Student: The target is nematode profilin: MSWNDIISNNLVGSGNVSKAAILGFDGSVWAKSDNFNVSVEEAVAAGKCFTQLDALLGTGLRLEGQKYLVLNADEDRIIGKQGASGFFIYKTSKAVIISIYEQGLQPEMCSKTTGALADYFKSIGY

The starting minibinder is: SKSPDEALEEFLEIVDEAMKKFSAEELEKQLERLKKALAEAEGGPPFMKKFLKALLEIVKRRLKEAREKEKKQ

Predicted structure:
Amino acid sequence: MSWNDIISNNLVGSGNVSKAAILGFDGSVWAKSDNFNVSVEEAVAAGKCFTQLDALLGTGLRLEGQKYLVLNADEDRIIGKQGASGFFIYKTSKAVIISIYEQGLQPEMCSKTTGALADYFKSIGY
Amino acid sequence: SKSPDEALEEFLEIVDEAMKKFSAEELEKQLERLKKALAEAEGGPPFMKKFLKALLEIVKRRLKEAREKEKKQ
Repeated sequence: MSWNDIISNNLVGSGNVSKAAILGFDGSVWAKSDNFNVSVEEAVAAGKCFTQLDALLGTGLRLEGQKYLVLNADEDRIIGKQGASGFFIYKTSKAVIISIYEQGLQPEMCSKTTGALADYFKSIGY
Repeated sequence: SKSPDEALEEFLEIVDEAMKKFSAEELEKQLERLKKALAEAEGGPPFMKKFLKALLEIVKRRLKEAREKEKKQ
């Protein structure tokens, strides 16, 4: 089973998340939903984002060519927004889980769903 | 510090709640997706098969409920 099936089938399939990816801390793409067009440079920046918390609030993050303002960043979770869309990035033991919500989805449910998956990954060593 | 079973159950509860609003047609699509994923998981790590089986049971239950509700309408 590839990591793509986990993201495609469970985060996006939940109806609370529009796009998702799992990235190693070096930016390697472990999994992404088919509709998430993250570039190599964007994946590297997102994978390293928890090492750059102080800077992120000023620099933001670019995903799919769009710059998101970082609204909040702590050691467990980073929150960004661009118009009616936003992202959540949760850290696990070995990776980061990224979710995107778009207009029509609830940010709180996107965050809750992503965080619960991150907790599960941490509980099993990932 | 939650056990793997507790963490999995919390995730599954969130998914289950979200699927209350799915139509029978939407749930049928999820069922086919999960059956395919489970078949492809046979060579993968044990947690993947456990994870997918648990999701499959949620979808099966919700599909039965959705079909019964739509039949009465």

Tutor: All structures and binding effects here are computed, not measured.

Student: The first mutant changes the binder by R33→L, A41→V and F47→Y. R33 hydrogen-bonds to the target's N9 backbone, A41 has no stable contact, and F47 rests against target W3, Y120, I124 and Y126. What happens?

Tutor: It is predicted to bind worse, so the start remains the running best. L33 and V41 hold no contact. Y47 gains a backbone hydrogen bond with Y120 but keeps only I124 as a packing partner, so its hydroxyl may suit this nonpolar patch poorly.

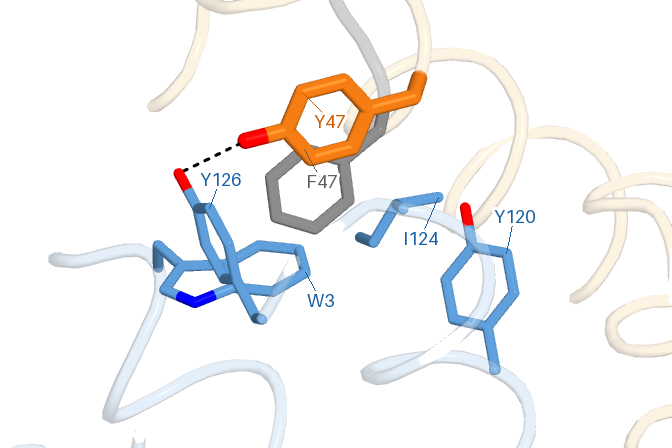
F47→Y beside target W3, Y120, I124 and Y126, with the old side chain gray, the new orange and target residues blue. Each close-up shows one of several predicted models, with close polar atoms joined by dashes; some don't hold up in repeat predictions, and the text doesn't count them.

Student: What about A7→R, F47→W and L52→M? A7 touches target Y120, F47 sits in that patch, and L52 grazes target N10.

Tutor: The modelled interface improves, and all three carry forward in the new running best. R7 lies along target D119, Y120 and S123, forming a salt bridge with D119. W47 contacts target I7, Y120, F121, I124 and Y126, and M52 reaches target I6. Charge pairing and a larger ring plausibly help, though their effects cannot be separated.

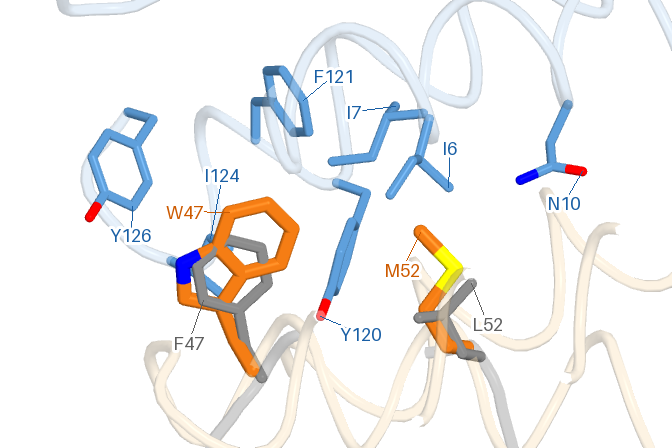
F47→W and L52→M with target I6, I7, Y120, F121, I124 and Y126.

Student: And Q30→I with G44→D? Q30 now hydrogen-bonds to the target's G13 backbone, while loop residue G44 skims target W3.

Tutor: The pair is predicted to weaken binding. I30 loses that bond, D44 makes one to the target's M1 backbone, and binder M52 leaves I6. Replacing glycine may strain the loop.

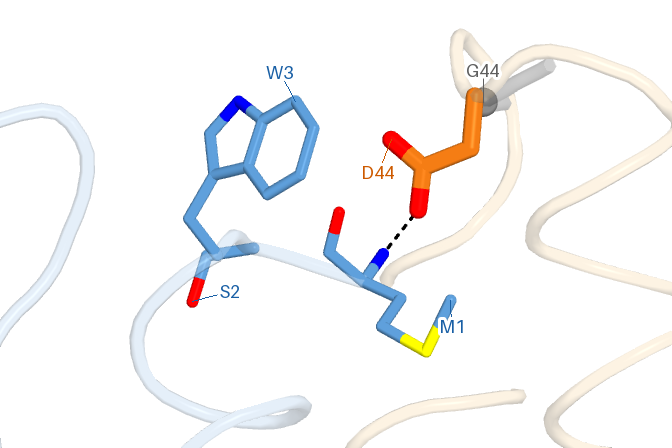
G44→D near target M1, S2 and W3.

Student: Next come L8→G, V15→M and E40→D. L8 leans on target Y120, V15 on S14, and E40 brushes W3 and I6.

Tutor: The modelled interface deteriorates sharply. M15 adds target N10, but D40 loses touch and G8 hardly reaches Y120. Glycine removes nonpolar surface and probably loosens the first helix.

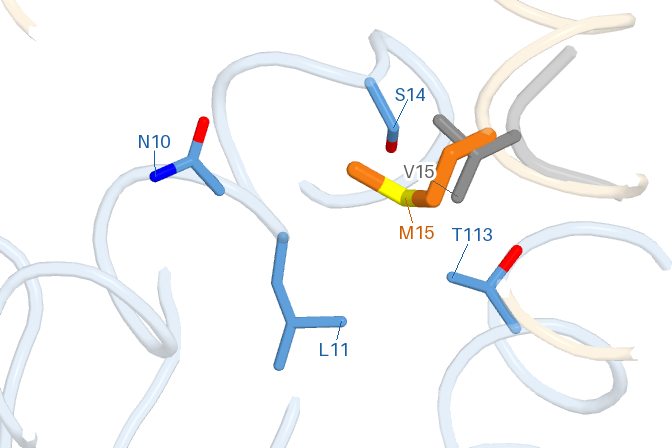
V15→M among target N10, L11, S14 and T113.

Student: How do Q30→H and A37→Y fare? Q30 bonds to target G13, and A37 touches target I6.

Tutor: Predicted binding is essentially unchanged, so neither is kept. H30 rests on G13, while Y37 contacts target M1, I6 and N9, hydrogen-bonding to N9. Extra contacts need not bring a net gain.

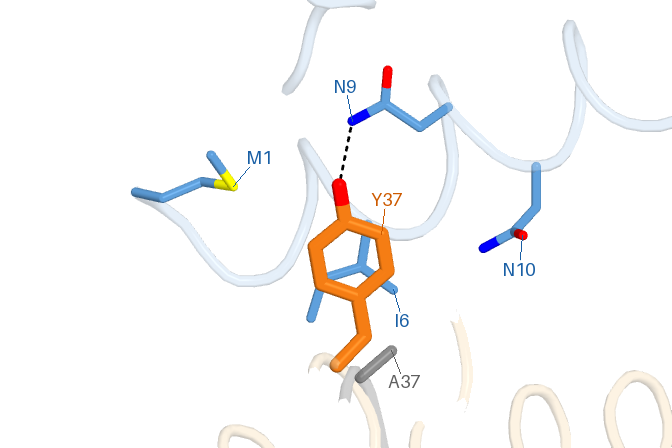
A37→Y with target M1, I6, N9 and N10.

Student: Suppose we combine R33→L and G43→L. R33 now only grazes target G13, and G43 has no lasting partner.

Tutor: The modelled interface is about as good, and the running best stands. L33 brushes target N9 and L43 stays uninvolved. Binder Q30 loses its hydrogen bond, which therefore seems dispensable.

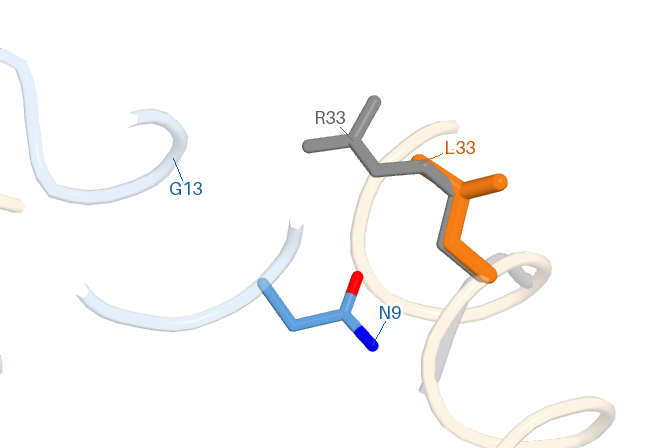
R33→L near target N9 and G13.

Student: What of F11→Y, I14→L and K21→Y? F11 lies against target L11, A116 and L117, I14 against K112 and T113, and K21 is free.

Tutor: They are computed to be roughly neutral and are not kept. Y11 retains those partners and adds T113, L14 holds only K112, and Y21 remains free. Preserving ring and nonpolar character probably makes the swaps tolerable.

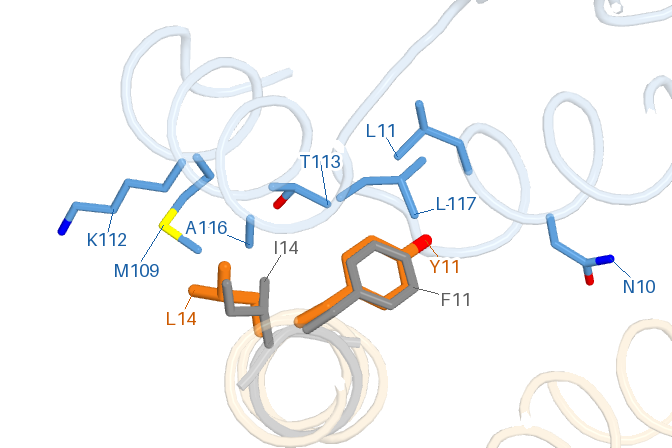
F11→Y and I14→L facing target L11, K112, T113, A116 and L117.

Student: And L8→K with I14→L? L8 touches target Y120, and I14 touches K112 and T113.

Tutor: This mutant is predicted to bind far worse. K8 still meets Y120 and L14 meets K112, but binder P4 loses target I124 and binder R7 loses S123. Since I14→L was tolerated in the previous mutant, suspicion falls on placing a charge at position 8.

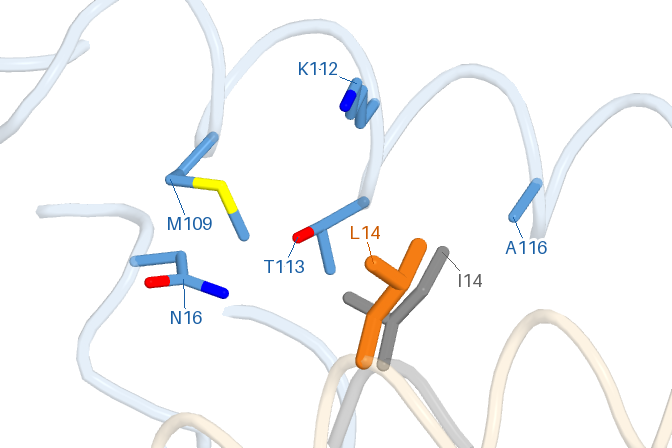
I14→L beside target M109, K112, T113 and A116.

Student: Consider R7→F, A18→I and A41→I. R7 pairs with target D119, A18 skims S14 and N16, and A41 skims W3.

Tutor: The combination is computed to be highly unfavorable, with no reliable binding arrangement to read contacts from. Phenylalanine cannot form the salt bridge, and the isoleucines may crowd their surroundings.

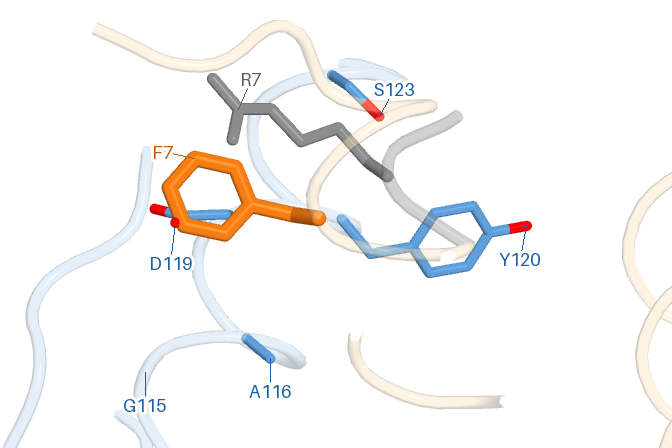
R7→F overlaid on the earlier design's pose, near target D119, Y120 and S123.

Student: How about E40→K, M48→F and L55→D? E40 brushes target W3 and I6, M48 contacts W3, and L55 contacts N10.

Tutor: They are predicted to impair binding, and the binder docks differently. F48 meets target Q103 and G104, K40 grazes Q103, and D55 forms a salt bridge with target K81. The new charges may disfavor the original site.

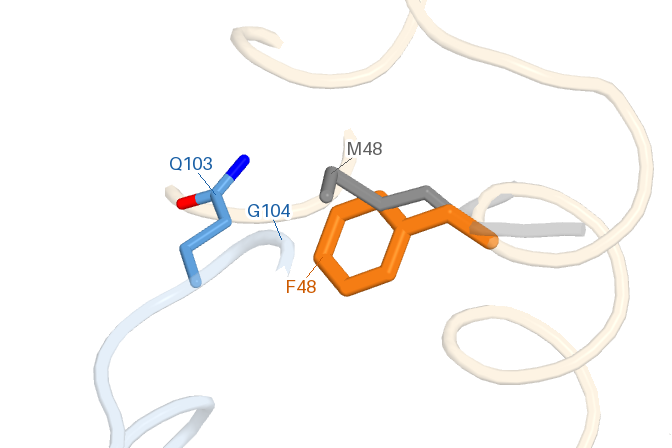
M48→F near target Q103 and G104, with the old binder overlaid on the new pose.

Student: What follows from F11→M, I14→V and F22→W? F11 touches target L11, A116 and L117, I14 touches K112 and T113, and F22 touches G13 and S14.

Tutor: The modelled interface deteriorates greatly. V14 and W22 keep the same partners, while M11 trades target L11 for N10. Losing the ring at 11 and shortening 14 may leave a looser fit.

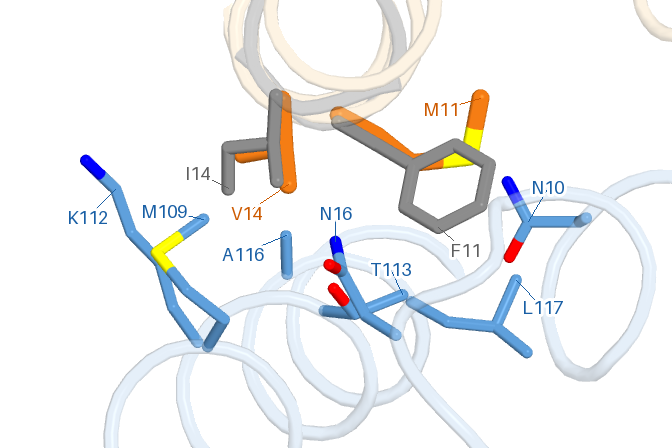
F11→M and I14→V with target N10, L11's neighbours K112 and T113, A116 and L117.

Student: And F22→I with A37→M? F22 covers target G13 and S14, and A37 meets I6.

Tutor: Predicted binding hardly changes, so the running best stays. I22 only skims target G13, S14 and G15, and M37 keeps I6. A ring at 22 appears optional.

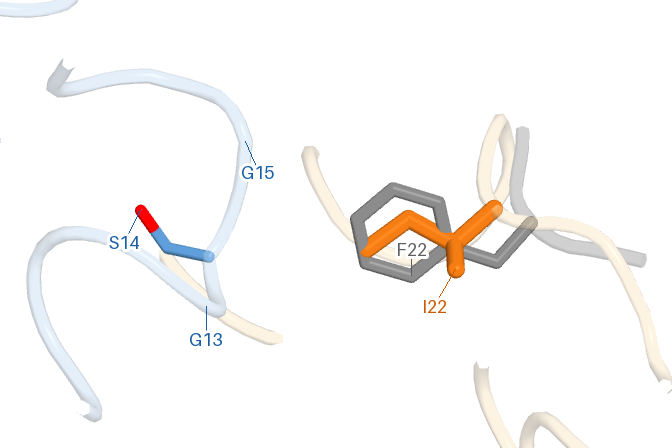
F22→I beside target G13, S14 and G15.

Student: Take R7→E, L8→P and Q30→R. The old residues engage target D119, Y120 and G13, respectively.

Tutor: Binding is predicted to weaken severely, and no trustworthy pose emerges. Glutamate could repel D119, and proline, lacking a backbone hydrogen-bond donor, probably disrupts the helix.

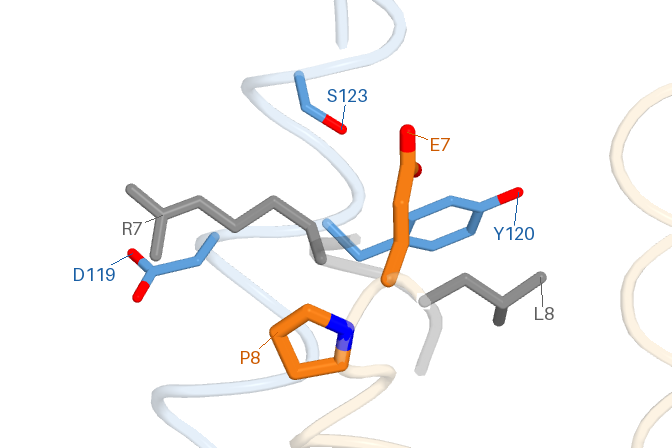
R7→E and L8→P overlaid on the earlier design's pose, facing target D119, Y120 and S123.

Student: What about I14→Y, F22→T and M52→I? I14 contacts target K112 and T113, F22 contacts G13 and S14, and M52 contacts I6.

Tutor: The mutant is predicted to bind much worse. Y14 adds target M109 and A116, T22 makes only glancing contact, and I52 keeps I6. Tyrosine may be too bulky or threonine too polar, but the contacts do not settle it.

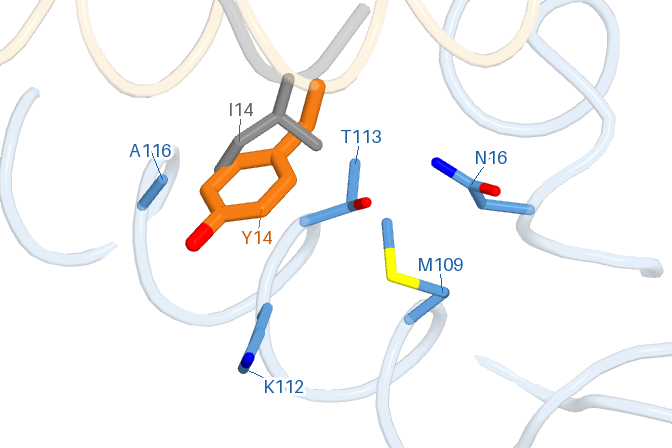
I14→Y among target M109, K112, T113 and A116.

Student: And P4→I with A18→N? P4 rests on target S123 and I124, while A18 grazes S14 and N16.

Tutor: Together they are computed to be strongly unfavorable. I4 keeps both partners and N18 hydrogen-bonds to target N16 and T113, but binder R7 loses its packing against D119. The first helix may shift.

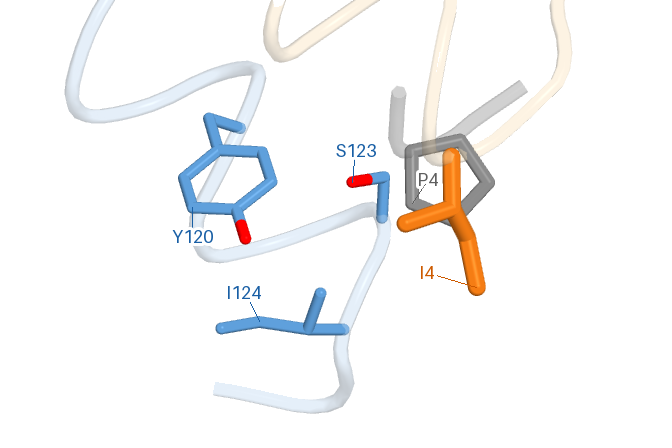
P4→I beside target Y120, S123 and I124.

Student: Now A37→V, M52→L and L55→I. A37 and M52 touch target I6, and L55 touches N10.

Tutor: These are predicted to impair binding heavily. All keep their partners and L52 adds target W3, so contacts explain little. Valine and isoleucine branch close to the backbone, which may suit these helices poorly.

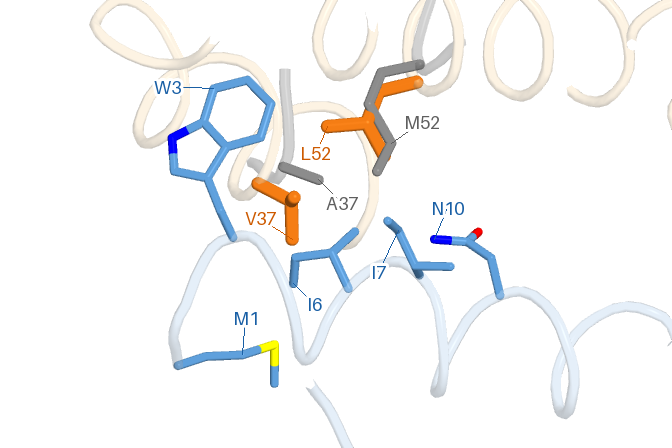
M52→L and A37→V near target W3, I6 and N10.

Student: How do F11→P and Q30→N do? F11 sits against target L11, A116 and L117, and Q30 bonds to G13.

Tutor: The modelled interface deteriorates drastically, leaving no dependable pose. Proline is the likelier cause, since it removes the ring and interrupts a helix.

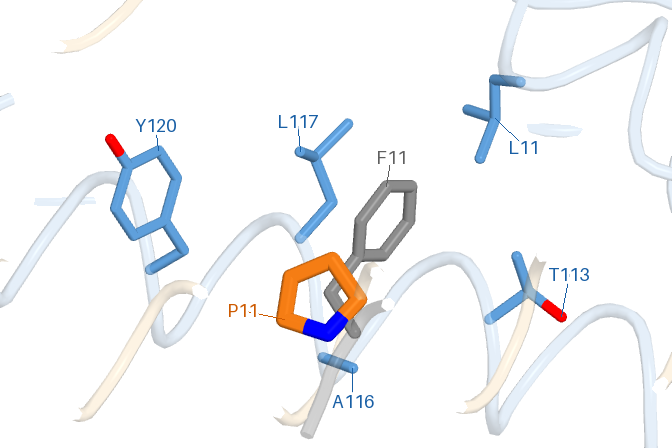
F11→P overlaid on the earlier design's pose, near target L11, A116 and L117.

Student: And M48→Y with L55→M? M48 touches target W3, and L55 touches N10.

Tutor: The pair is predicted to strengthen binding and becomes the running best. Y48 lies against target M1, S2 and I6 and hydrogen-bonds to the S2 backbone, while M55 keeps N10. Binder P45 also reaches M1, and binder R33 bonds to target N9, although W47 loses F121. Gripping the target's N-terminus plausibly helps, but neither mutation is tested alone.

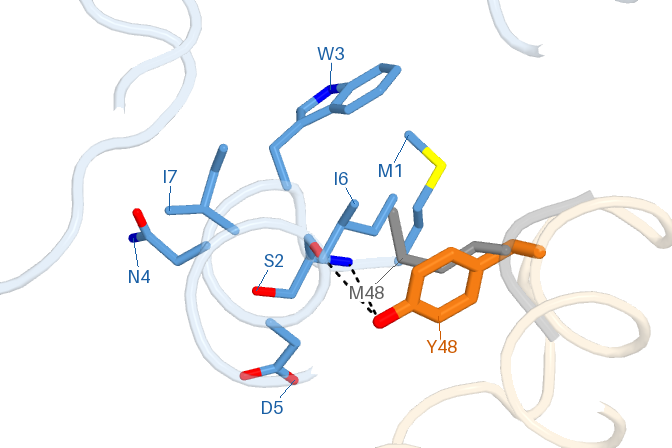
M48→Y beside target M1, S2, W3 and I6.

Student: Which design is best overall?

Tutor: That one, combining A7→R, F47→W, M48→Y, L52→M and L55→M, is predicted to bind far better than the start: SKSPDERLEEFLEIVDEAMKKFSAEELEKQLERLKKALAEAEGGPPWYKKFMKAMLEIVKRRLKEAREKEKKQ

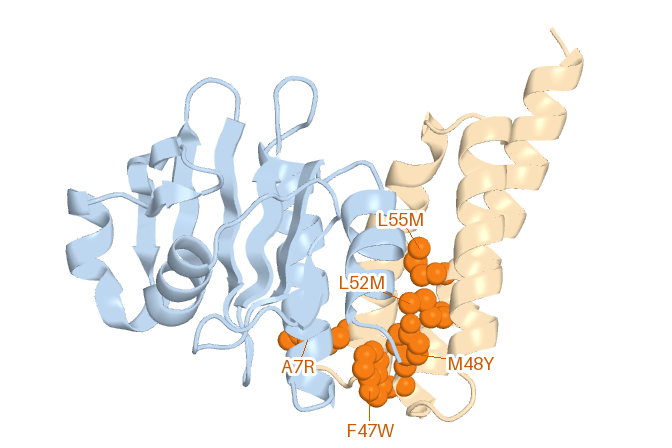
The final complex, with the target pale blue, the binder pale orange and changed side chains as orange spheres.

Student: So what does this target want?

Tutor: The predictions favor nonpolar coverage of its two terminal helices. On the binder's first helix, that means leucine at 8 against target Y120, an aromatic at 11 against A116 and L117, and isoleucine or leucine at 14 against K112 and T113. Arginine at 7 pairs with target D119, and P4 and A18 are best retained.

On the binder's third helix, they favor tryptophan at 47 among target W3, Y120, I124 and Y126, with F51 alongside, tyrosine at 48 by the target's N-terminus, and methionines at 52 and 55 against I6 and N10. Binder positions 22, 30, 33 and 37 tolerate some variation.

They argue against proline or glycine within the first helix, charges at 8 or 55, and giving up the salt bridge, though each of these lessons is inferred from mutations made in combination.